Biochemist: The target is a Knr4/Smi1-like domain-containing protein from Bacteroidota: MTGQSKARTKEKKERYLASLEYKYFNITKMEKSTIEKINDFFTNNMIAKGTPSNLEEIVHAEKELGIEFDKDYVYFLLNYGGSLIKNKEIYGLHNSELMGEDSIISLTKRFREEESEHLDWLIIGTDYAGNPIGISKEGKVLLQDYDYGELNVLSESFEDYILKALES

The starting binder is a nanobody, numbered sequentially along its chain: EVQLQASGGGLVQAGGSLRLSCAASRSLSGVYGRGWYRQAPGKQRELVASILRSGILEYPDSVKGRFAISRDNAENTVYLQMNSLKPEDTAVYYCNTVYLPPRKFWGQGTQVTVSS

Predicted complex (target, then binder):
Amino acid sequence: MTGQSKARTKEKKERYLASLEYKYFNITKMEKSTIEKINDFFTNNMIAKGTPSNLEEIVHAEKELGIEFDKDYVYFLLNYGGSLIKNKEIYGLHNSELMGEDSIISLTKRFREEESEHLDWLIIGTDYAGNPIGISKEGKVLLQDYDYGELNVLSESFEDYILKALES
Amino acid sequence: EVQLQASGGGLVQAGGSLRLSCAASRSLSGVYGRGWYRQAPGKQRELVASILRSGILEYPDSVKGRFAISRDNAENTVYLQMNSLKPEDTAVYYCNTVYLPPRKFWGQGTQVTVSS
Repeated sequence: MTGQSKARTKEKKERYLASLEYKYFNITKMEKSTIEKINDFFTNNMIAKGTPSNLEEIVHAEKELGIEFDKDYVYFLLNYGGSLIKNKEIYGLHNSELMGEDSIISLTKRFREEESEHLDWLIIGTDYAGNPIGISKEGKVLLQDYDYGELNVLSESFEDYILKALES
Repeated sequence: EVQLQASGGGLVQAGGSLRLSCAASRSLSGVYGRGWYRQAPGKQRELVASILRSGILEYPDSVKGRFAISRDNAENTVYLQMNSLKPEDTAVYYCNTVYLPPRKFWGQGTQVTVSS
């Protein structure tokens, strides 16, 4: 009885994981050159790199927040986790030791408690003043400046945001 | 709840130096960042220097290389060392403390006047 039960549970998990891999087929549109730059940066700055997430954790975070994550950001989590790129903190589920302990789940929920108009953003970081930086439903990286009430487009994509962080 | 006291402003000749201090009324456990801002008449308040809990420093190009922020956590104090001062640095200087999600506490301003 226990052997058959374990075998069926393993088969259900494997089918679930396969369905996740199919859902995330062609995860990233980032250029190979961008990925090479990220890898080169972390090769020279290993402590700044976080711990990669798995697809199950990411799907859980999506359900917890009610947000479908940007696919380039999902690639970043799967390969790097929450990481520090130069002076930009990019939060994930498992962050580098150089960063705070907030996950994107806790960070996004905390900002939602203060500001309802960011309910469909994924908050991935903050600027020097604590203003939220998030990825919108359209895949843009936005900054909400609370001092002046301005919404700023920092990048048209997560890839562009990463490239800007690497050049900073 | 947190009260910030900024001090060290004054009148100084171009090329001179000043050191500003900003003491907090209590321990700043859990603070995300601390910063210095300035505001000249008719202008928006602008960042001058910030230091995050992680140690990341930020300076605008206008002061980079001339100003340095530092902190003393035991005294709950941040400092702004201002060197090579220019008349364009004339402004009221403010310190702040930032928590996440953003709750900002501002100190009273201190006037810095740089004569030519």

Where does it sit?

Structural biologist: On a mix of helix, strand and loop, including target E89, R110, F111, the stretch T126 to G130, and D147. Every structure and effect here is predicted; none rests on binding measurements.

Biochemist: The first round makes two CDR3 swaps, V98D and K104L. V98 grazes target A129 and G130; K104 rests on A129 and salt-bridges D147. How does the bound state respond?

Structural biologist: It is predicted to be greatly destabilised, with no reliable pose. Losing the salt bridge or placing charge by a nonpolar patch could be responsible. The start remains our reference, the best design so far.

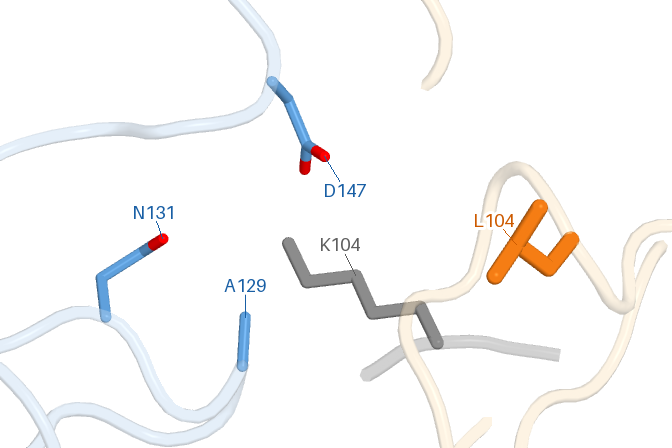
K104L overlaid on the earlier pose near target A129 and D147, with the old side chain gray, the new orange and target residues blue. Throughout, dashed lines are the polar contacts of just the one model drawn; the text goes by what most predictions agree on, which may be fewer bonds.

Biochemist: In CDR2, L52 brushes target Y128 and E58 packs against it. Which way does binding move with L52D and E58D?

Structural biologist: Sharply downward in the prediction, and the pose is uncertain. Extra negative charge near target E89 may contribute.

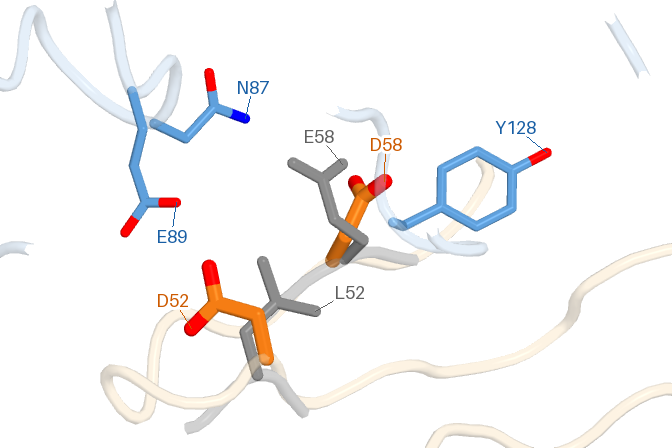
L52D and E58D overlaid on the earlier pose, near target E89 and Y128.

Biochemist: CDR3's L100 contacts target T126 and G130, and its backbone hydrogen-bonds R110. What does L100P, with V98P, do to affinity?

Structural biologist: Predicted affinity drops steeply, and no dependable complex emerges. Two prolines may constrain the loop unfavourably.

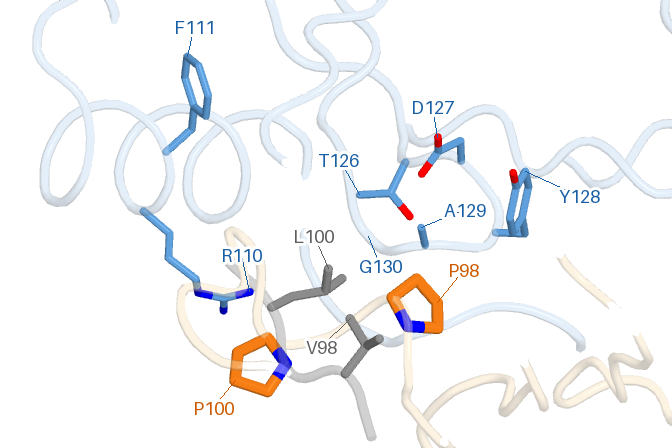
V98P and L100P near target R110, T126 and G130.

Biochemist: CDR1's Y32 hydrogen-bonds target T126 and the D127 backbone; CDR2's I56 touches L84, N87 and E89. Should Y32L and I56V go into affinity maturation?

Structural biologist: Yes, they are predicted to boost binding, and this becomes the reference. L32 makes only glancing contacts, while V56 keeps target L84 and N87. Those losses don't explain the gain.

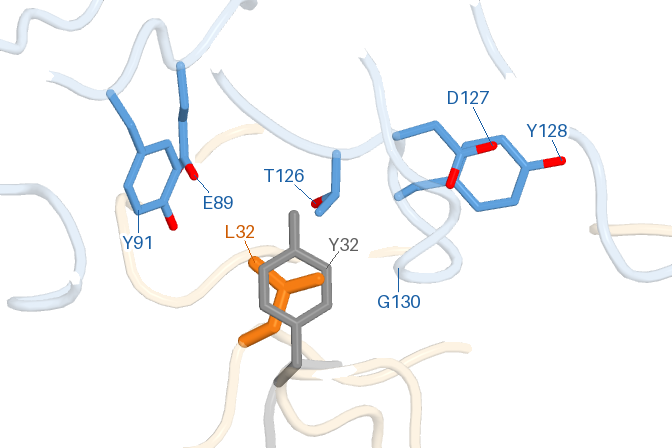
Y32L near target E89, Y91, T126 and D127.

Biochemist: CDR2's S54 hydrogen-bonds target E89 and lies against L98. Would S54G strengthen the grip?

Structural biologist: No, the modelled grip is far weaker, with no trustworthy pose. Glycine lacks the hydroxyl and probably loosens the loop.

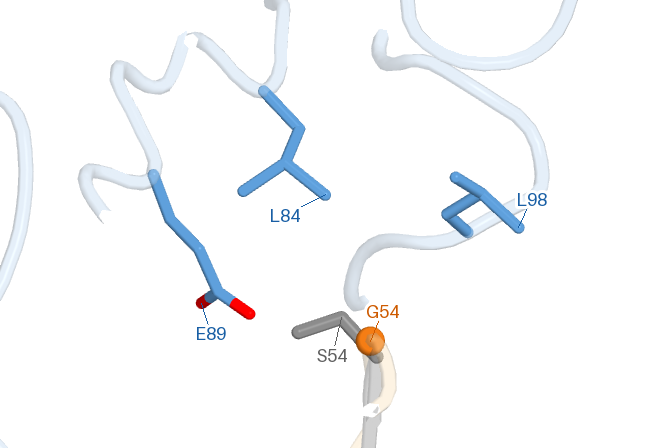
S54G overlaid on the earlier pose, near target E89 and L98.

Biochemist: Now V56I with L100P. V56 touches target L84 and N87, and L100 touches T126. What happens to the bound state?

Structural biologist: It is computed to be much less stable. I56 regains target E89, while P100 meets L107 and F111 and hydrogen-bonds R110 through its backbone. These added contacts leave the decline unexplained.

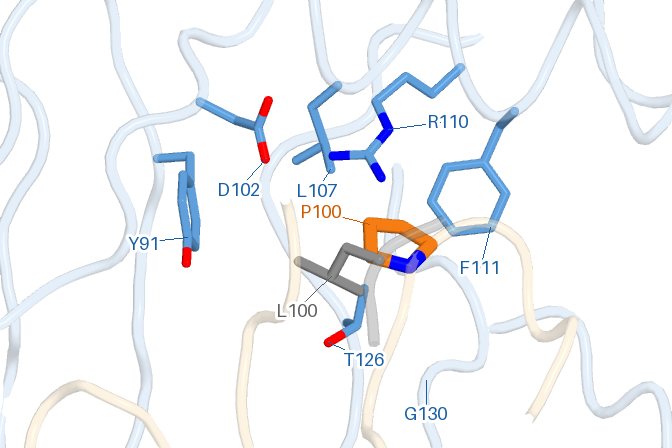
L100P near target L107, R110 and F111.

Biochemist: L32 skims target Y91, T126 and their neighbours; E58 skims N87 and Y128. In which direction do L32I and E58D take binding?

Structural biologist: Far downward, by prediction, without a credible pose. Isoleucine's earlier branching or aspartate's shorter reach might matter.

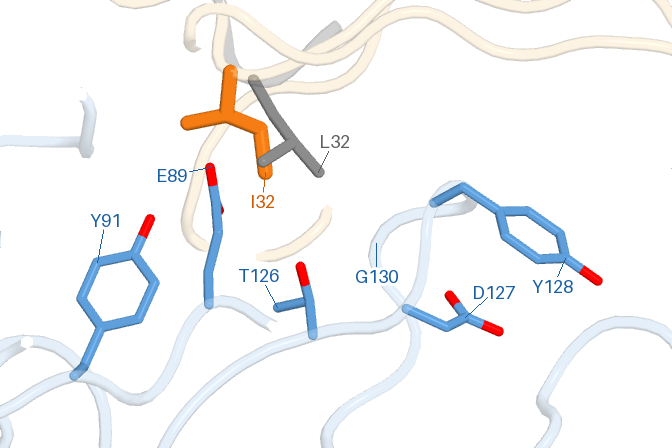
L32I near target Y91, T126 and Y128.

Biochemist: CDR3's P101 sits against target R110 and E114. How does P101F affect affinity?

Structural biologist: It lowers predicted affinity greatly, leaving the pose unresolved. Proline probably shapes the loop, and phenylalanine may not fit beside that helix.

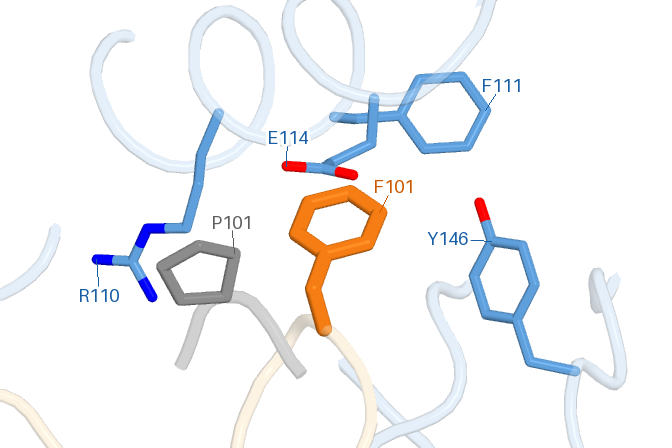
P101F near target R110, F111 and E114.

Biochemist: CDR2's S50 grazes target Y128, and K104 still holds A129 and D147. Are S50Y and K104Y worth keeping?

Structural biologist: No, they are predicted to undermine binding. The nanobody docks differently, with Y50 on target I47, and Y104 on L84 and K86, hydrogen-bonding N87 through its backbone. Added bulk or the lost salt bridge could drive the move.

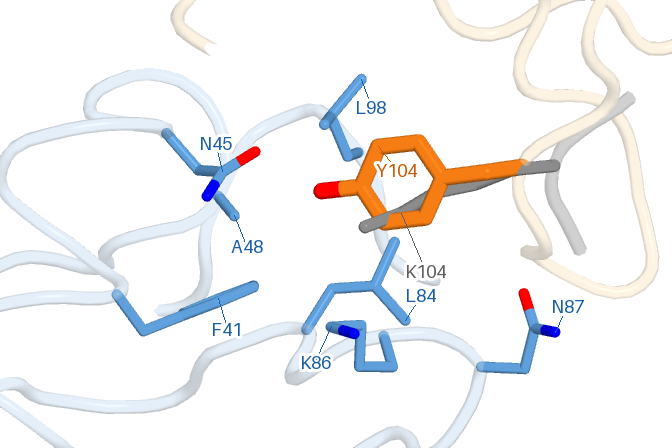
K104Y near target L84, K86 and N87, with the old binder overlaid on the new pose.

Biochemist: S50 and V98 both lightly touch target Y128. Would S50N with V98I tighten the hold?

Structural biologist: No, the computed hold is much weaker. N50 hydrogen-bonds the backbone of target Y128 and I98 packs on that residue, but binder P101, P102 and K104 each lose a contact. The larger side chains may displace CDR3.

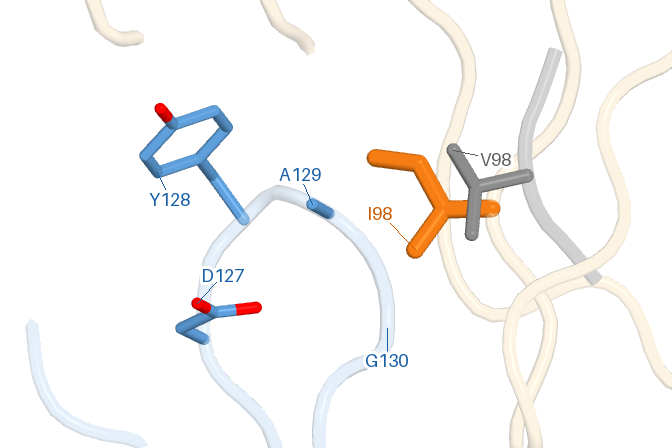
V98I near target Y128, A129 and G130.

Biochemist: L52 makes only faint contact with target E89 and Y128. What is the impact of L52R on the bound state?

Structural biologist: It is stabilised in the model, giving a new reference. R52 salt-bridges target E89 and hydrogen-bonds T126 and the D127 backbone, while binder R53 gains a salt bridge to target E101. A long, positive hydrogen-bond donor seems to suit this acidic spot.

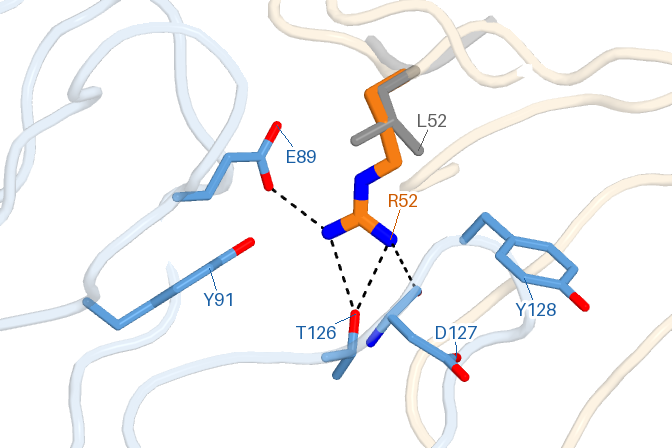
L52R near target E89, T126 and D127.

Biochemist: S54 now also pairs backbones with target L98, besides bonding to E89. Does binding go up or down with S54L?

Structural biologist: Steeply down, as predicted, with no convincing pose. Like glycine, leucine lacks the hydroxyl, suggesting that the bond to target E89 matters.

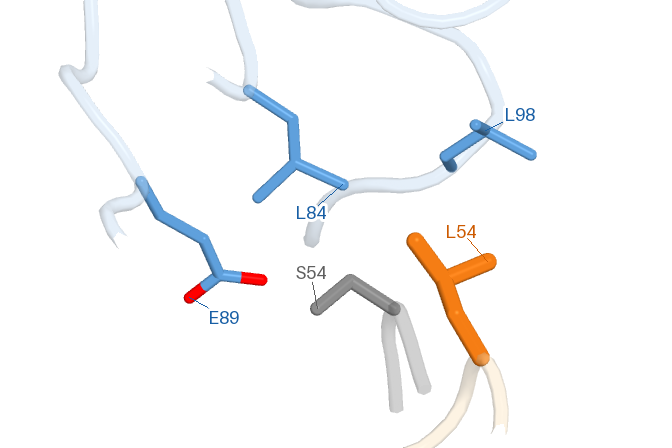
S54L near target L84, E89 and L98.

Biochemist: R52 holds target E89, T126 and D127, while E58 brushes Y128. What do R52L and E58I do to affinity?

Structural biologist: Expected affinity falls heavily. L52 packs on target Y128, I58 scarcely engages, and binder S54 loses both hydrogen bonds. Dismantling the arginine's network is a likely contributor.

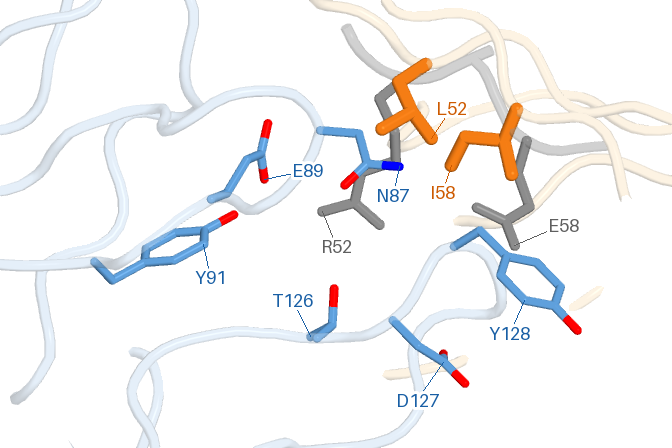
R52L and E58I near target E89, T126 and Y128.

Biochemist: From those same R52 contacts, and V56 on target L84 and N87, should we adopt R52Y and V56I?

Structural biologist: No, predicted binding suffers badly and no pose is well supported. Tyrosine cannot replace the salt bridge, though I56 may share the blame.

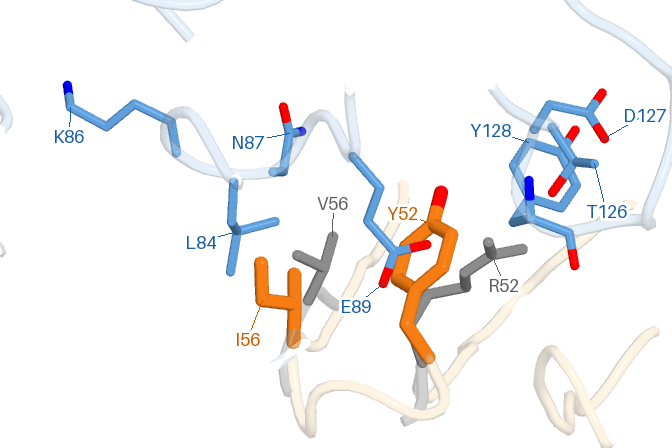
R52Y and V56I near target L84, N87 and E89.

Biochemist: CDR3's P102 just reaches target E114, and K104 contacts A129 and D147. Would P102G with K104R improve the grip?

Structural biologist: No, the predicted grip weakens greatly. G102 pairs backbones with target G130; R104 keeps the D147 bridge and hydrogen-bonds the A129 backbone. The contacts look adequate, so lost loop rigidity is only a guess.

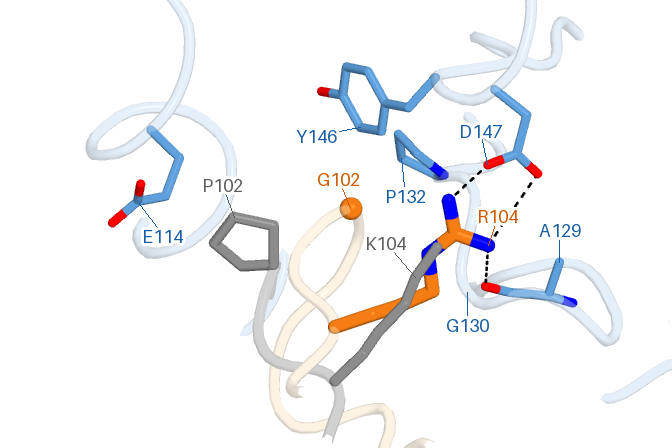
P102G and K104R near target A129, G130 and D147.

Biochemist: L32 grazes target Y91 and T126; CDR2's R53 lies on G100 and salt-bridges E101. How do L32Y and R53L change the bound state?

Structural biologist: They are predicted to stabilise it, and both enter the reference. L53 only skims target L98 to G100. Y32, unlike at the start, packs on Y91 and G100 and hydrogen-bonds D102. It may exploit room the arginine vacates, but neither swap is isolated.

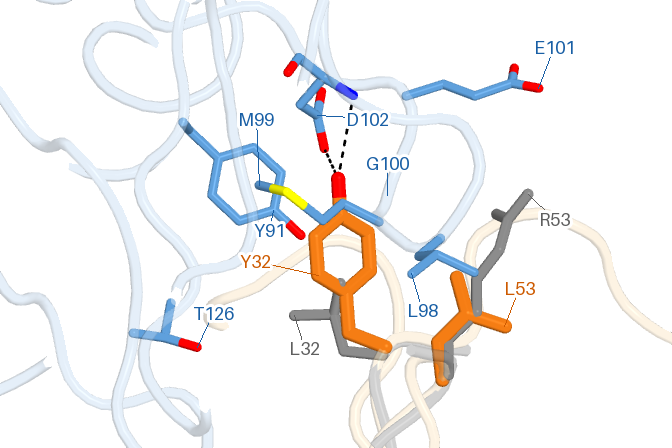
L32Y and R53L near target Y91, G100 and D102.

Biochemist: CDR1's G33 has no lasting target contact. Which way does G33A shift binding?

Structural biologist: Downward in the model. A33 brushes target Y128, and binder Y32 leaves Y91, G100 and D102 for E89 and T126. Glycine may let its neighbour take the more favourable position.

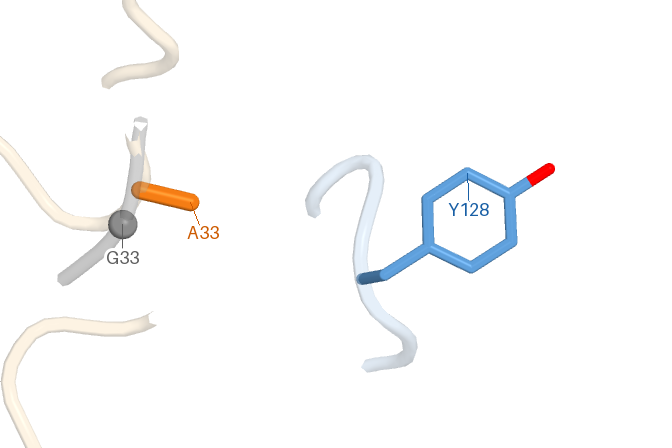
G33A near target Y128.

Biochemist: Which design is best overall?

Structural biologist: The reference carrying L52R, R53L and I56V, with Y32 restored. It has a confidently modelled interface and is predicted to bind far better than the start: EVQLQASGGGLVQAGGSLRLSCAASRSLSGVYGRGWYRQAPGKQRELVASIRLSGVLEYPDSVKGRFAISRDNAENTVYLQMNSLKPEDTAVYYCNTVYLPPRKFWGQGTQVTVSS

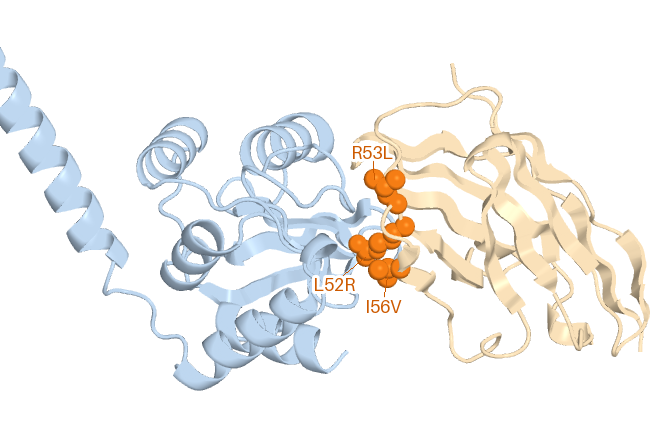
The whole final complex, target pale blue and binder pale orange, with side chains that differ from the start as orange spheres.

Biochemist: So what does this target want?

Structural biologist: The predictions favor binder R52 and S54, a positive charge and a small hydroxyl, meeting target E89. They favor a tyrosine at 32 reaching target Y91 and D102, with glycine at 33 and leucine at 53. Binder Y37, L47, S50 and E58 surround target Y128, and V56 rests on N87. In CDR3, L100, P101 and P102 cover the helix around target R110 and F111, while R103 and K104 salt-bridge E114 and D147.

They disfavor replacing S54, G33 or P101. Evidence from paired swaps, which is less certain, also argues against losing R52, enlarging S50, altering E58, V98, P102 or K104, and adding prolines to CDR3. Extra contacts alone do not guarantee better predicted binding.